The target is an RCK N-terminal domain-containing protein from Helicobacter.

Target sequence: MLILNHPSIESLNLVFITNKEQIADTLPTDFLILSCGDFSQTLALARFCKENGIPYASQVSSLKEALLLVNLNVRFLLSCTIPLAQNLQKLAETYLFDAKILLCIQEEERIEEVAQYGIDGVIFVA

Starting binder sequence: SSLAGMLPELMESLIANPDGFESAQSIEYWVDVNSEGEENPAVLSVGERLLAAVQEYERTGDADRFRRVLRAALAEVRALQ

The predicted pose of the binder on its target:
Amino acid sequence: MLILNHPSIESLNLVFITNKEQIADTLPTDFLILSCGDFSQTLALARFCKENGIPYASQVSSLKEALLLVNLNVRFLLSCTIPLAQNLQKLAETYLFDAKILLCIQEEERIEEVAQYGIDGVIFVA
Amino acid sequence: SSLAGMLPELMESLIANPDGFESAQSIEYWVDVNSEGEENPAVLSVGERLLAAVQEYERTGDADRFRRVLRAALAEVRALQ
Repeated sequence: MLILNHPSIESLNLVFITNKEQIADTLPTDFLILSCGDFSQTLALARFCKENGIPYASQVSSLKEALLLVNLNVRFLLSCTIPLAQNLQKLAETYLFDAKILLCIQEEERIEEVAQYGIDGVIFVA
Repeated sequence: SSLAGMLPELMESLIANPDGFESAQSIEYWVDVNSEGEENPAVLSVGERLLAAVQEYERTGDADRFRRVLRAALAEVRALQ
């Protein structure tokens, strides 16, 4: 199981961005997380990242959003809820997505719960 | 942010972990965007040497040579500061 953004586990350097202009201020060794308030913006930014070989992850709120981003080479699909994460995981296993499904968590106790549901991983968000 | 200000941090990161980038294409994009408005030709030269080094490493897998090229470039850009 993947565990991202945990203080005791070194991993990708995650940078949350909301617009294209912020990308210029990041390093190519940073891993971008798209957290736009509007999925239309997220989709445009994902196309930009794909076109330029820039790795990224994104929050999603539906299976439709996830399926569109999988076609744009998303690396992680972030869900804020267990029911969505479970449905994303089933879809990923059915179609053999390269993208991994991560549940956003705030507490370490939830790691065991997520593991019981067979979700690919978790990401700590404050 | 300026190319001169960001190059040291990037090169230090890649020296520590040569596989810490997704693709040479993402490095090329980064160099292109951050070279806009840079007036110092020595800084621009370091940026191009970084890109060339990344492209070579992606092709050869020679991490020792990659680190040596980056250390030389890092010393040069720090001397410009």

Every judgment of binding here rests on predicted complexes, so structures and outcomes alike are computed rather than measured.

## Design 1: Q25E+Y29W

Both mutations lie in the binder's second helix. Gln25 hydrogen-bonds to the backbone of target Glu51 and rests against Asn52, while binder Tyr29 lies across target Phe48, Asn52 and Ile54.

The pair is predicted to be harmless but no improvement, so the starting design remains the incumbent. Trp29 keeps the tyrosine's contacts and also reaches target Ile23, whereas Glu25 loses the hydrogen bond and only grazes Asn52. A gain and a loss may be cancelling, though this design cannot separate them.

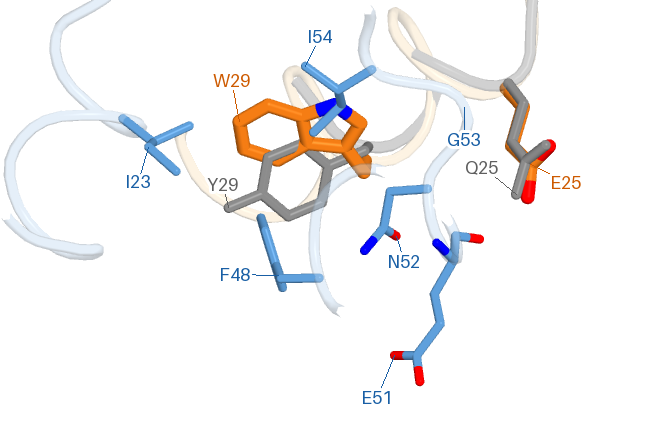
Q25E+Y29W, with old side chains in gray, new ones in orange, and target Ile23, Phe48, Glu51, Asn52, Gly53 and Ile54 in blue. Only one of the repeated predictions is pictured each time, with dashes for its possible hydrogen bonds; only those that persist from model to model count as bonds in the text.

## Design 2: F21L+S23N

In the binder loop leading into the second helix, Phe21 brushes target Pro28, and Ser23 hydrogen-bonds to the backbone of target Gly53.

With both replaced, the design ranks better and becomes the incumbent. Leu21 settles against target Pro28 and Thr29, and Asn23 preserves the Gly53 bond. Binder Glu22 adds packing against target Arg75, while binder Leu14, Ile27 and Trp30 ease away from target Thr29, Pro28 and Leu27, respectively. Either the leucine's packing or a better-placed hydrogen bond could account for the gain.

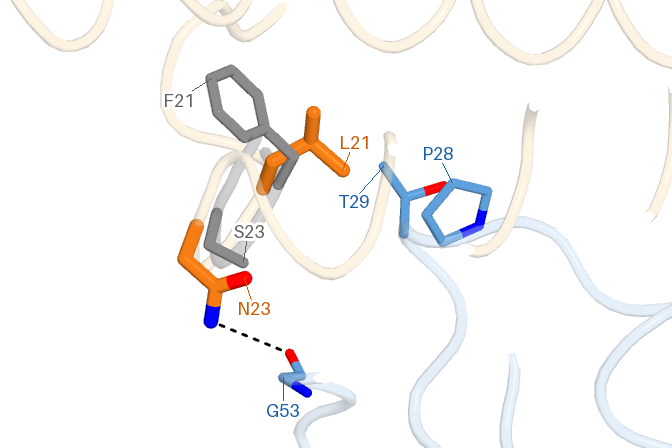
F21L+S23N beside target Pro28, Thr29 and Gly53.

## Design 3: S1H+I27W

Ser1, at the binder's N-terminus, has marginal contact with target Asp25. Ile27, in its second helix, just reaches target Pro28.

Predicted affinity is far lower. His1 remains as peripheral as the serine, and Trp27 presses against Pro28. Binder Leu10 gains target Leu27, but binder Glu9 loses it, and Leu21 comes off Pro28 and Thr29. The bulky indole may crowd its neighbors, although a cost from His1 cannot be excluded.

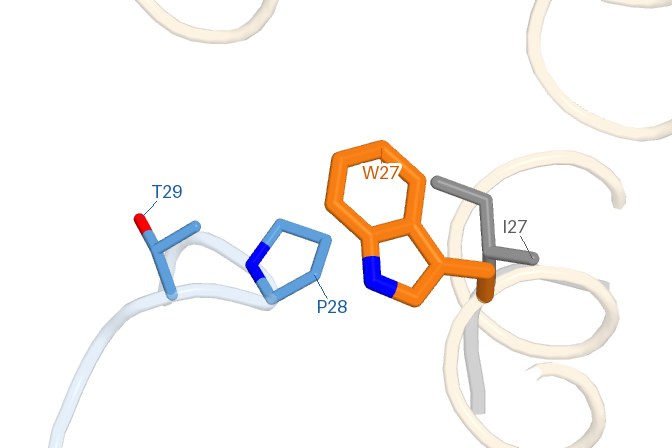
I27W with target Pro28 and Thr29.

## Design 4: M6R

Met6, in the binder's first helix, lies against target Leu27.

Arginine here ranks far worse. The prediction gives no reliable placement of the binder, so there are no new contacts to interpret. A plausible cause is the cost of bringing a charged, strongly hydrated group up to a nonpolar leucine.

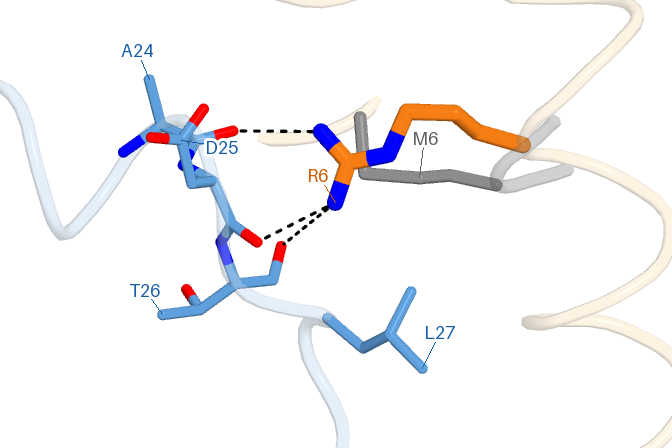
M6R near target Ala24, Asp25, Thr26 and Leu27.

## Design 5: L10R

One turn further along the same binder helix, Leu10 sits against the ring of target Pro28.

The mutation is predicted to be very harmful. Again the modelled binding arrangement is too uncertain to read. Proline offers a hydrocarbon surface with nothing to compensate a charge, which probably makes arginine a poor substitute for leucine.

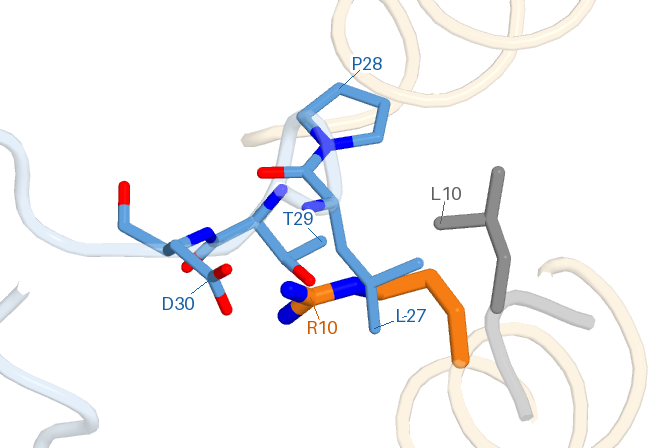
L10R laid onto the earlier design's pose, with target Leu27, Pro28, Thr29 and Asp30.

## Design 6: S1Y

Binder Ser1, which only skims target Asp25, is now mutated alone.

This design ranks worse than the incumbent. Tyr1 does pack against Asp25, so the contacts do not explain the drop. One possibility is that covering a carboxylate with an aromatic ring costs more in lost hydration than it returns.

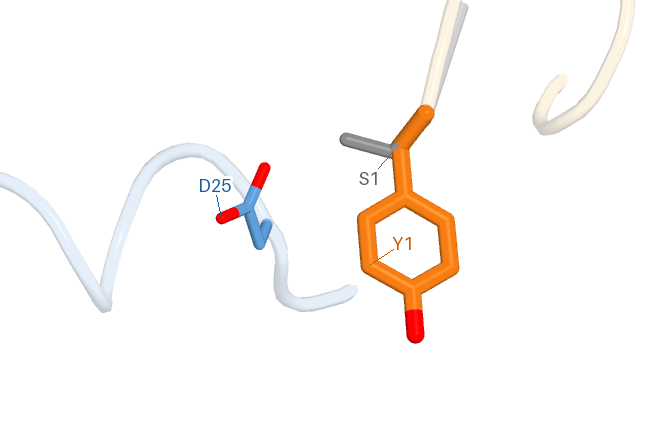
S1Y next to target Asp25.

## Design 7: Y29N

A small amide replaces binder Tyr29, whose ring covers target Phe48, Asn52 and Ile54.

The result is lower predicted affinity. Asn29 gives up that packing for a hydrogen bond to the backbone of target Gly53. Binder Asn23 and Gln25 lose their bonds to the target backbone, and Glu22 slips off target Pro55, although Leu14 and Trp30 regain target Thr29 and Leu27. The ring likely both covers a largely nonpolar patch and keeps the neighboring polar contacts aligned.

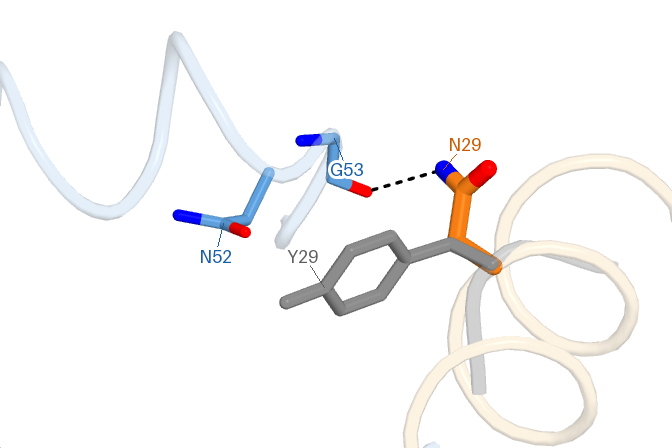
Y29N with target Asn52 and Gly53, the old binder laid onto the new pose.

## Design 8: M6I

Binder Met6, packed against target Leu27, is exchanged for another hydrophobic residue.

Isoleucine is predicted to be harmful. It still meets Leu27, and binder Ile27 gains target Pro28, but a hydrogen bond from binder Asn34 to the backbone of target Ala24 disappears. The shorter, β-branched side chain may seat the helix differently from flexible methionine, suggesting that shape matters here as well as hydrophobicity.

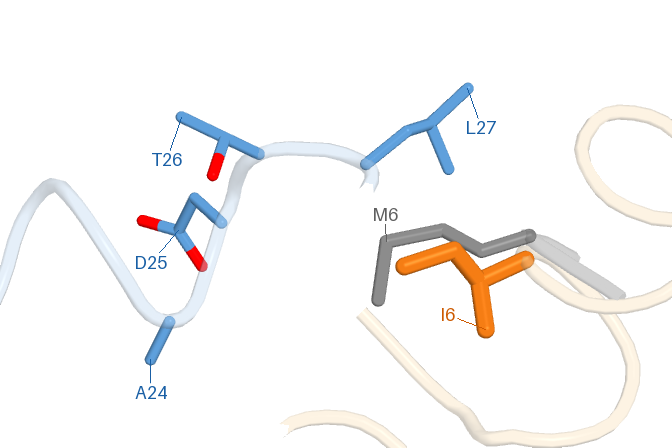
M6I alongside target Ala24, Asp25, Thr26 and Leu27.

## Design 9: L21F

Leu21 in the binder loop, in contact with target Pro28 and Thr29, returns to the starting phenylalanine.

The design ranks far better and takes over as the incumbent. Phe21 makes no consistent contact with the target, but binder Ile27 now closes onto Pro28. The phenylalanine may act indirectly, by supporting the loop and the start of the second helix. Because this design differs from the start only by S23N, the gain in design 2 can now be assigned to Asn23.

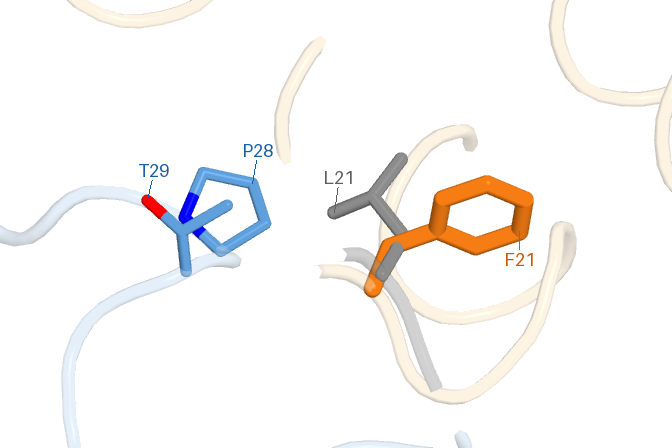
L21F with target Pro28 and Thr29.

## Design 10: N23L

Binder Asn23 hydrogen-bonds to the backbone of target Gly53, and leucine offers a similar size without the polar group.

Predicted affinity falls far below the incumbent's. Leu23 finds no lasting partner, and binder Val33 and Asn34 both lose their hold on target Ala24. Those losses lie well along the second helix, suggesting that the Gly53 bond helps position the whole helix.

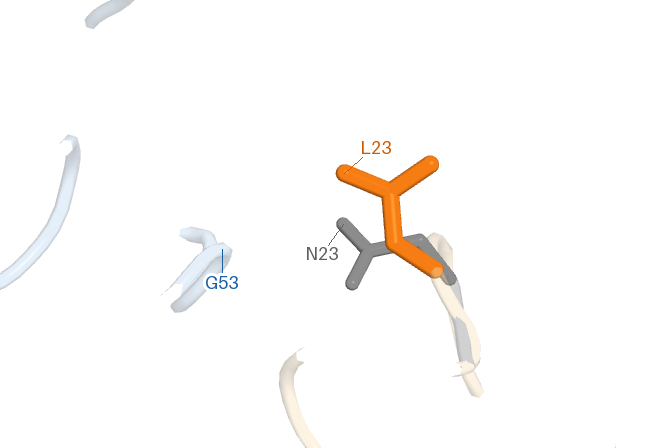
N23L beside target Gly53.

## Design 11: S13F+N17S

Ser13, in the binder's first helix, lightly touches target Thr29. Asn17, in the following loop, has similarly faint contact with target Glu10.

Together the mutations rank worse. Phe13 lies against Thr29, while Ser17 has no stable contact with the target. The added packing brings no net benefit, and the contacts do not reveal which mutation is responsible.

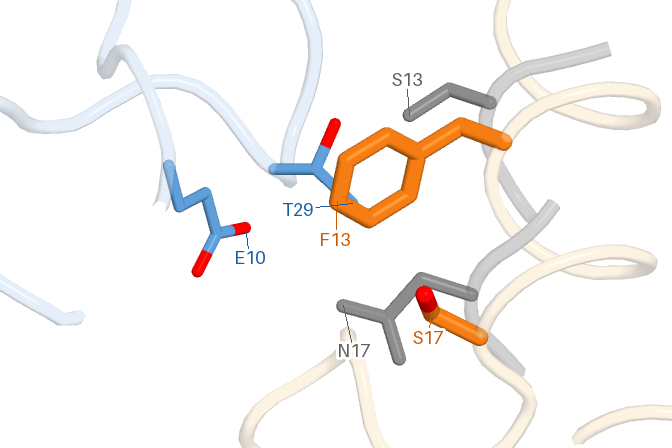
S13F+N17S with target Glu10 and Thr29.

## Design 12: Y29H

A smaller, more polar ring takes the place of binder Tyr29 over target Phe48, Asn52 and Ile54.

Histidine is predicted to be severely harmful. It packs against Asn52 and bonds to its backbone, but leaves Phe48 and Ile54. Binder Asn23 and Gln25 again lose their hydrogen bonds, and Gln25 also parts from Asn52. New contacts from binder Leu10 and Ser13 around target Leu27 and Thr29 do not compensate. As with asparagine, the binder appears to shift once the large ring is gone.

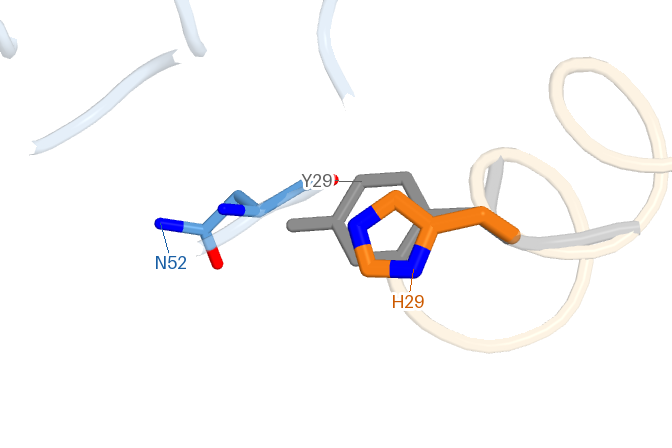
Y29H at target Asn52, with the old binder laid onto the new pose.

## Design 13: M6Y

In the incumbent's model, binder Met6 makes only glancing contact with target Ala24, Asp25 and Leu27.

Tyrosine ranks far worse. It packs against Asp25 and Leu27 and hydrogen-bonds to the Asp25 backbone, and binder Trp30 also gains Leu27. These contacts leave the result unexplained, though a rigid ring could introduce strain or shield the aspartate from water.

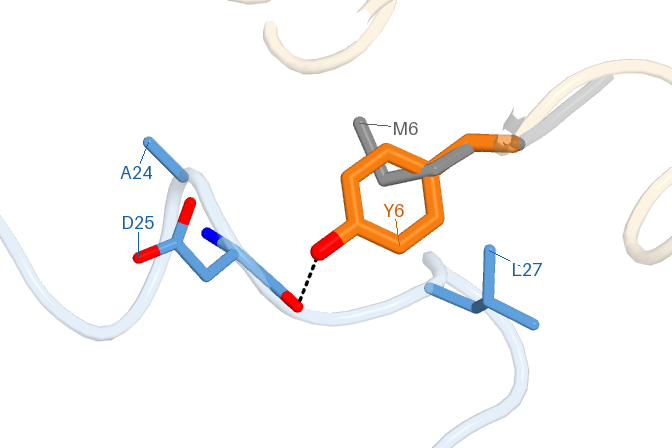
M6Y among target Ala24, Asp25 and Leu27.

## Design 14: E9F+L10R

These are neighbors in the binder's first helix, where Glu9 leans on target Leu27 and Leu10 on target Pro28.

The pair has much lower predicted affinity, and no dependable model of the complex emerges. L10R did the same alone in design 5, so it is probably sufficient to explain the loss. Phe9 does not rescue it, but its own effect remains unknown.

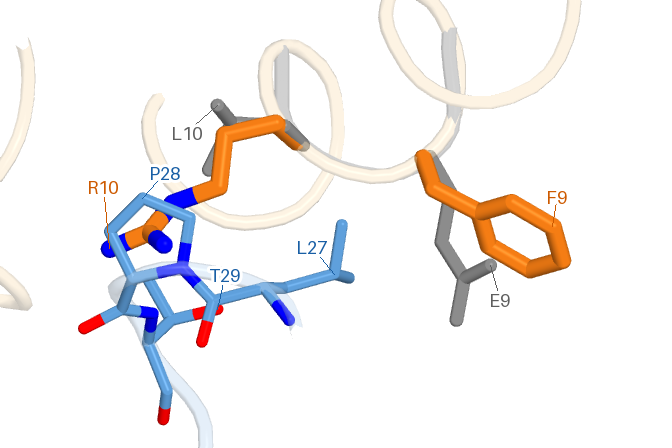
E9F+L10R laid onto the earlier design's pose, with target Leu27, Pro28 and Thr29.

## Design 15: S13K

Binder Ser13, which scarcely reaches target Thr29, becomes a long, flexible lysine.

This mutation is predicted to be helpful, and the design becomes the incumbent. Lys13 extends to target Leu27. No salt bridge appears, so the benefit plausibly comes from its methylene groups covering the leucine while the charged tip stays in water. Lysine also tends to favor a helix more than serine does.

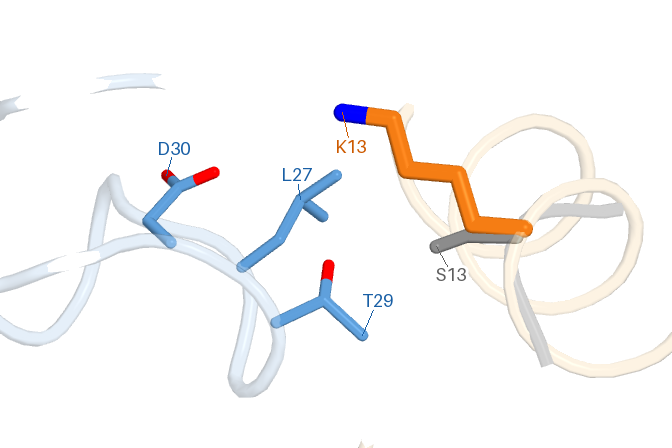
S13K with target Leu27, Thr29 and Asp30.

## Design 16: L14F

Leu14, late in the binder's first helix, rests on target Thr29.

With phenylalanine the design ranks far worse. The binder can no longer be placed with confidence, so any explanation is tentative. The wider, flat ring may not fit the leucine's space, either against the target or within the binder's own fold.

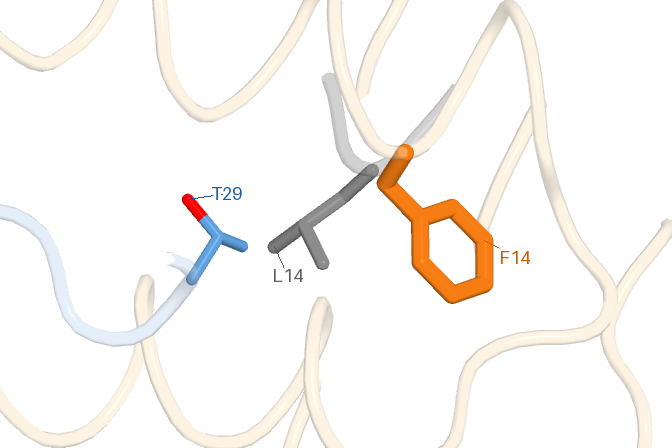
L14F laid onto the earlier design's pose, next to target Thr29.

## Design 17: M6I+N17K

Binder Met6 contacts target Leu27 in the incumbent, while Asn17 in the binder loop grazes target Glu10.

Predicted affinity is lower for the combination. Lys17 forms a salt bridge with Glu10 and binder Trp30 picks up Leu27, but Ile6 has no persistent target contact. M6I ranked worse alone in design 8 and is the likelier cause, which leaves the value of the salt bridge open.

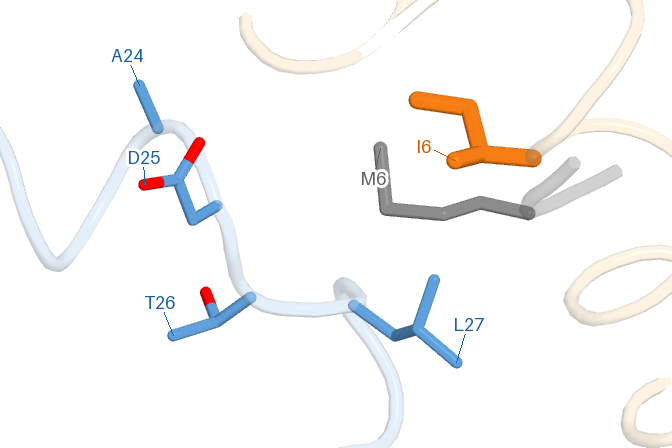
M6I near target Ala24, Asp25, Thr26 and Leu27.

## Design 18: Q25E

Binder Gln25 hydrogen-bonds to the backbone of target Glu51 and lies against Asn52 and Gly53.

Glutamate ranks worse, and the incumbent stands. Glu25 keeps only a slight touch on Asn52. A carboxylate cannot donate a hydrogen bond to a backbone carbonyl, and it may also be repelled by Glu51. This hints that Trp29 offset a loss in design 1, although the background differs and Y29W is never tested alone.

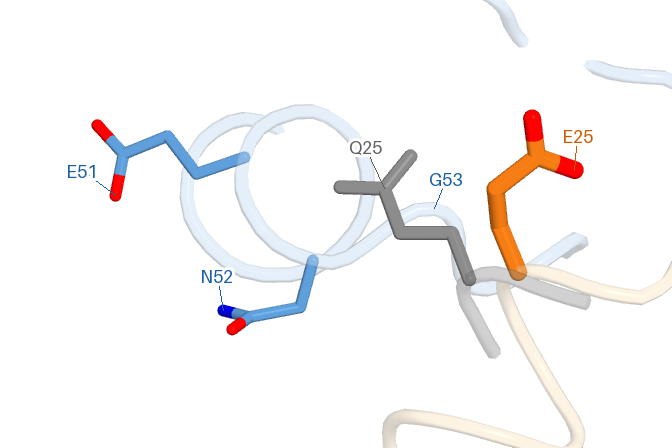
Q25E with target Glu51, Asn52 and Gly53.

## The final design and what the predictions favor

The best design overall is design 15, which carries S13K+S23N. It ranks far better than the start, and its interface is predicted with confidence.

Final binder sequence: SSLAGMLPELMEKLIANPDGFENAQSIEYWVDVNSEGEENPAVLSVGERLLAAVQEYERTGDADRFRRVLRAALAEVRALQ

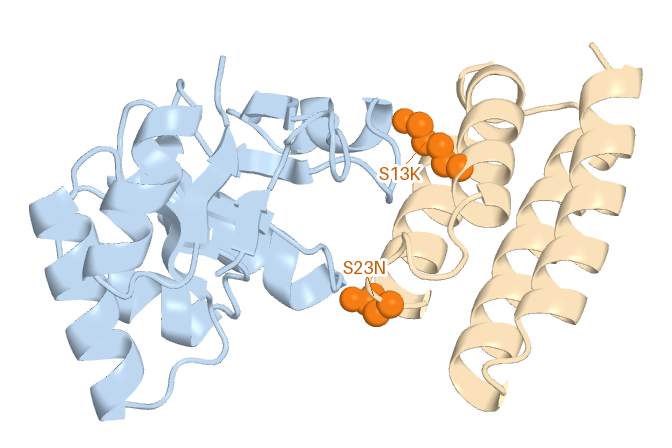
The whole final complex, with the target in pale blue, the binder in pale orange and the side chains of S13K+S23N as orange spheres.

The predictions favor closely fitted aliphatic cover for the target loop from Leu27 to Thr29. Binder Met6, Glu9 and Lys13 meet target Leu27, binder Leu10 and Ile27 cover Pro28, and binder Leu14 sits on Thr29. Methionine outranks every alternative tried at position 6, and leucine is preferred at 10 and 14. From the second helix, Trp30 packs against target Pro28 and bonds to the Thr26 backbone, while Val33 and Asn34 hold target Ala24, though none of these three is tested by mutation.

Around target Phe48 to Pro55, the predictions favor a large aromatic ring at binder position 29, supported by neutral amides at 23 and 25 that hydrogen-bond to the target backbone. Binder Glu22, also never varied, adds a salt bridge to target Arg75. Phenylalanine is strongly preferred to leucine at binder position 21 despite making little direct contact.

The mutations to avoid are arginine at 6 or 10, aromatic rings at 6 or 14 and possibly 27, tyrosine at 1, smaller polar residues at 29, and side chains that cannot donate a hydrogen bond at 23 or 25. Extra contact alone is a poor guide, since Tyr1, Tyr6 and Leu21 each touch more of the target than the preferred residue yet lower the predicted affinity.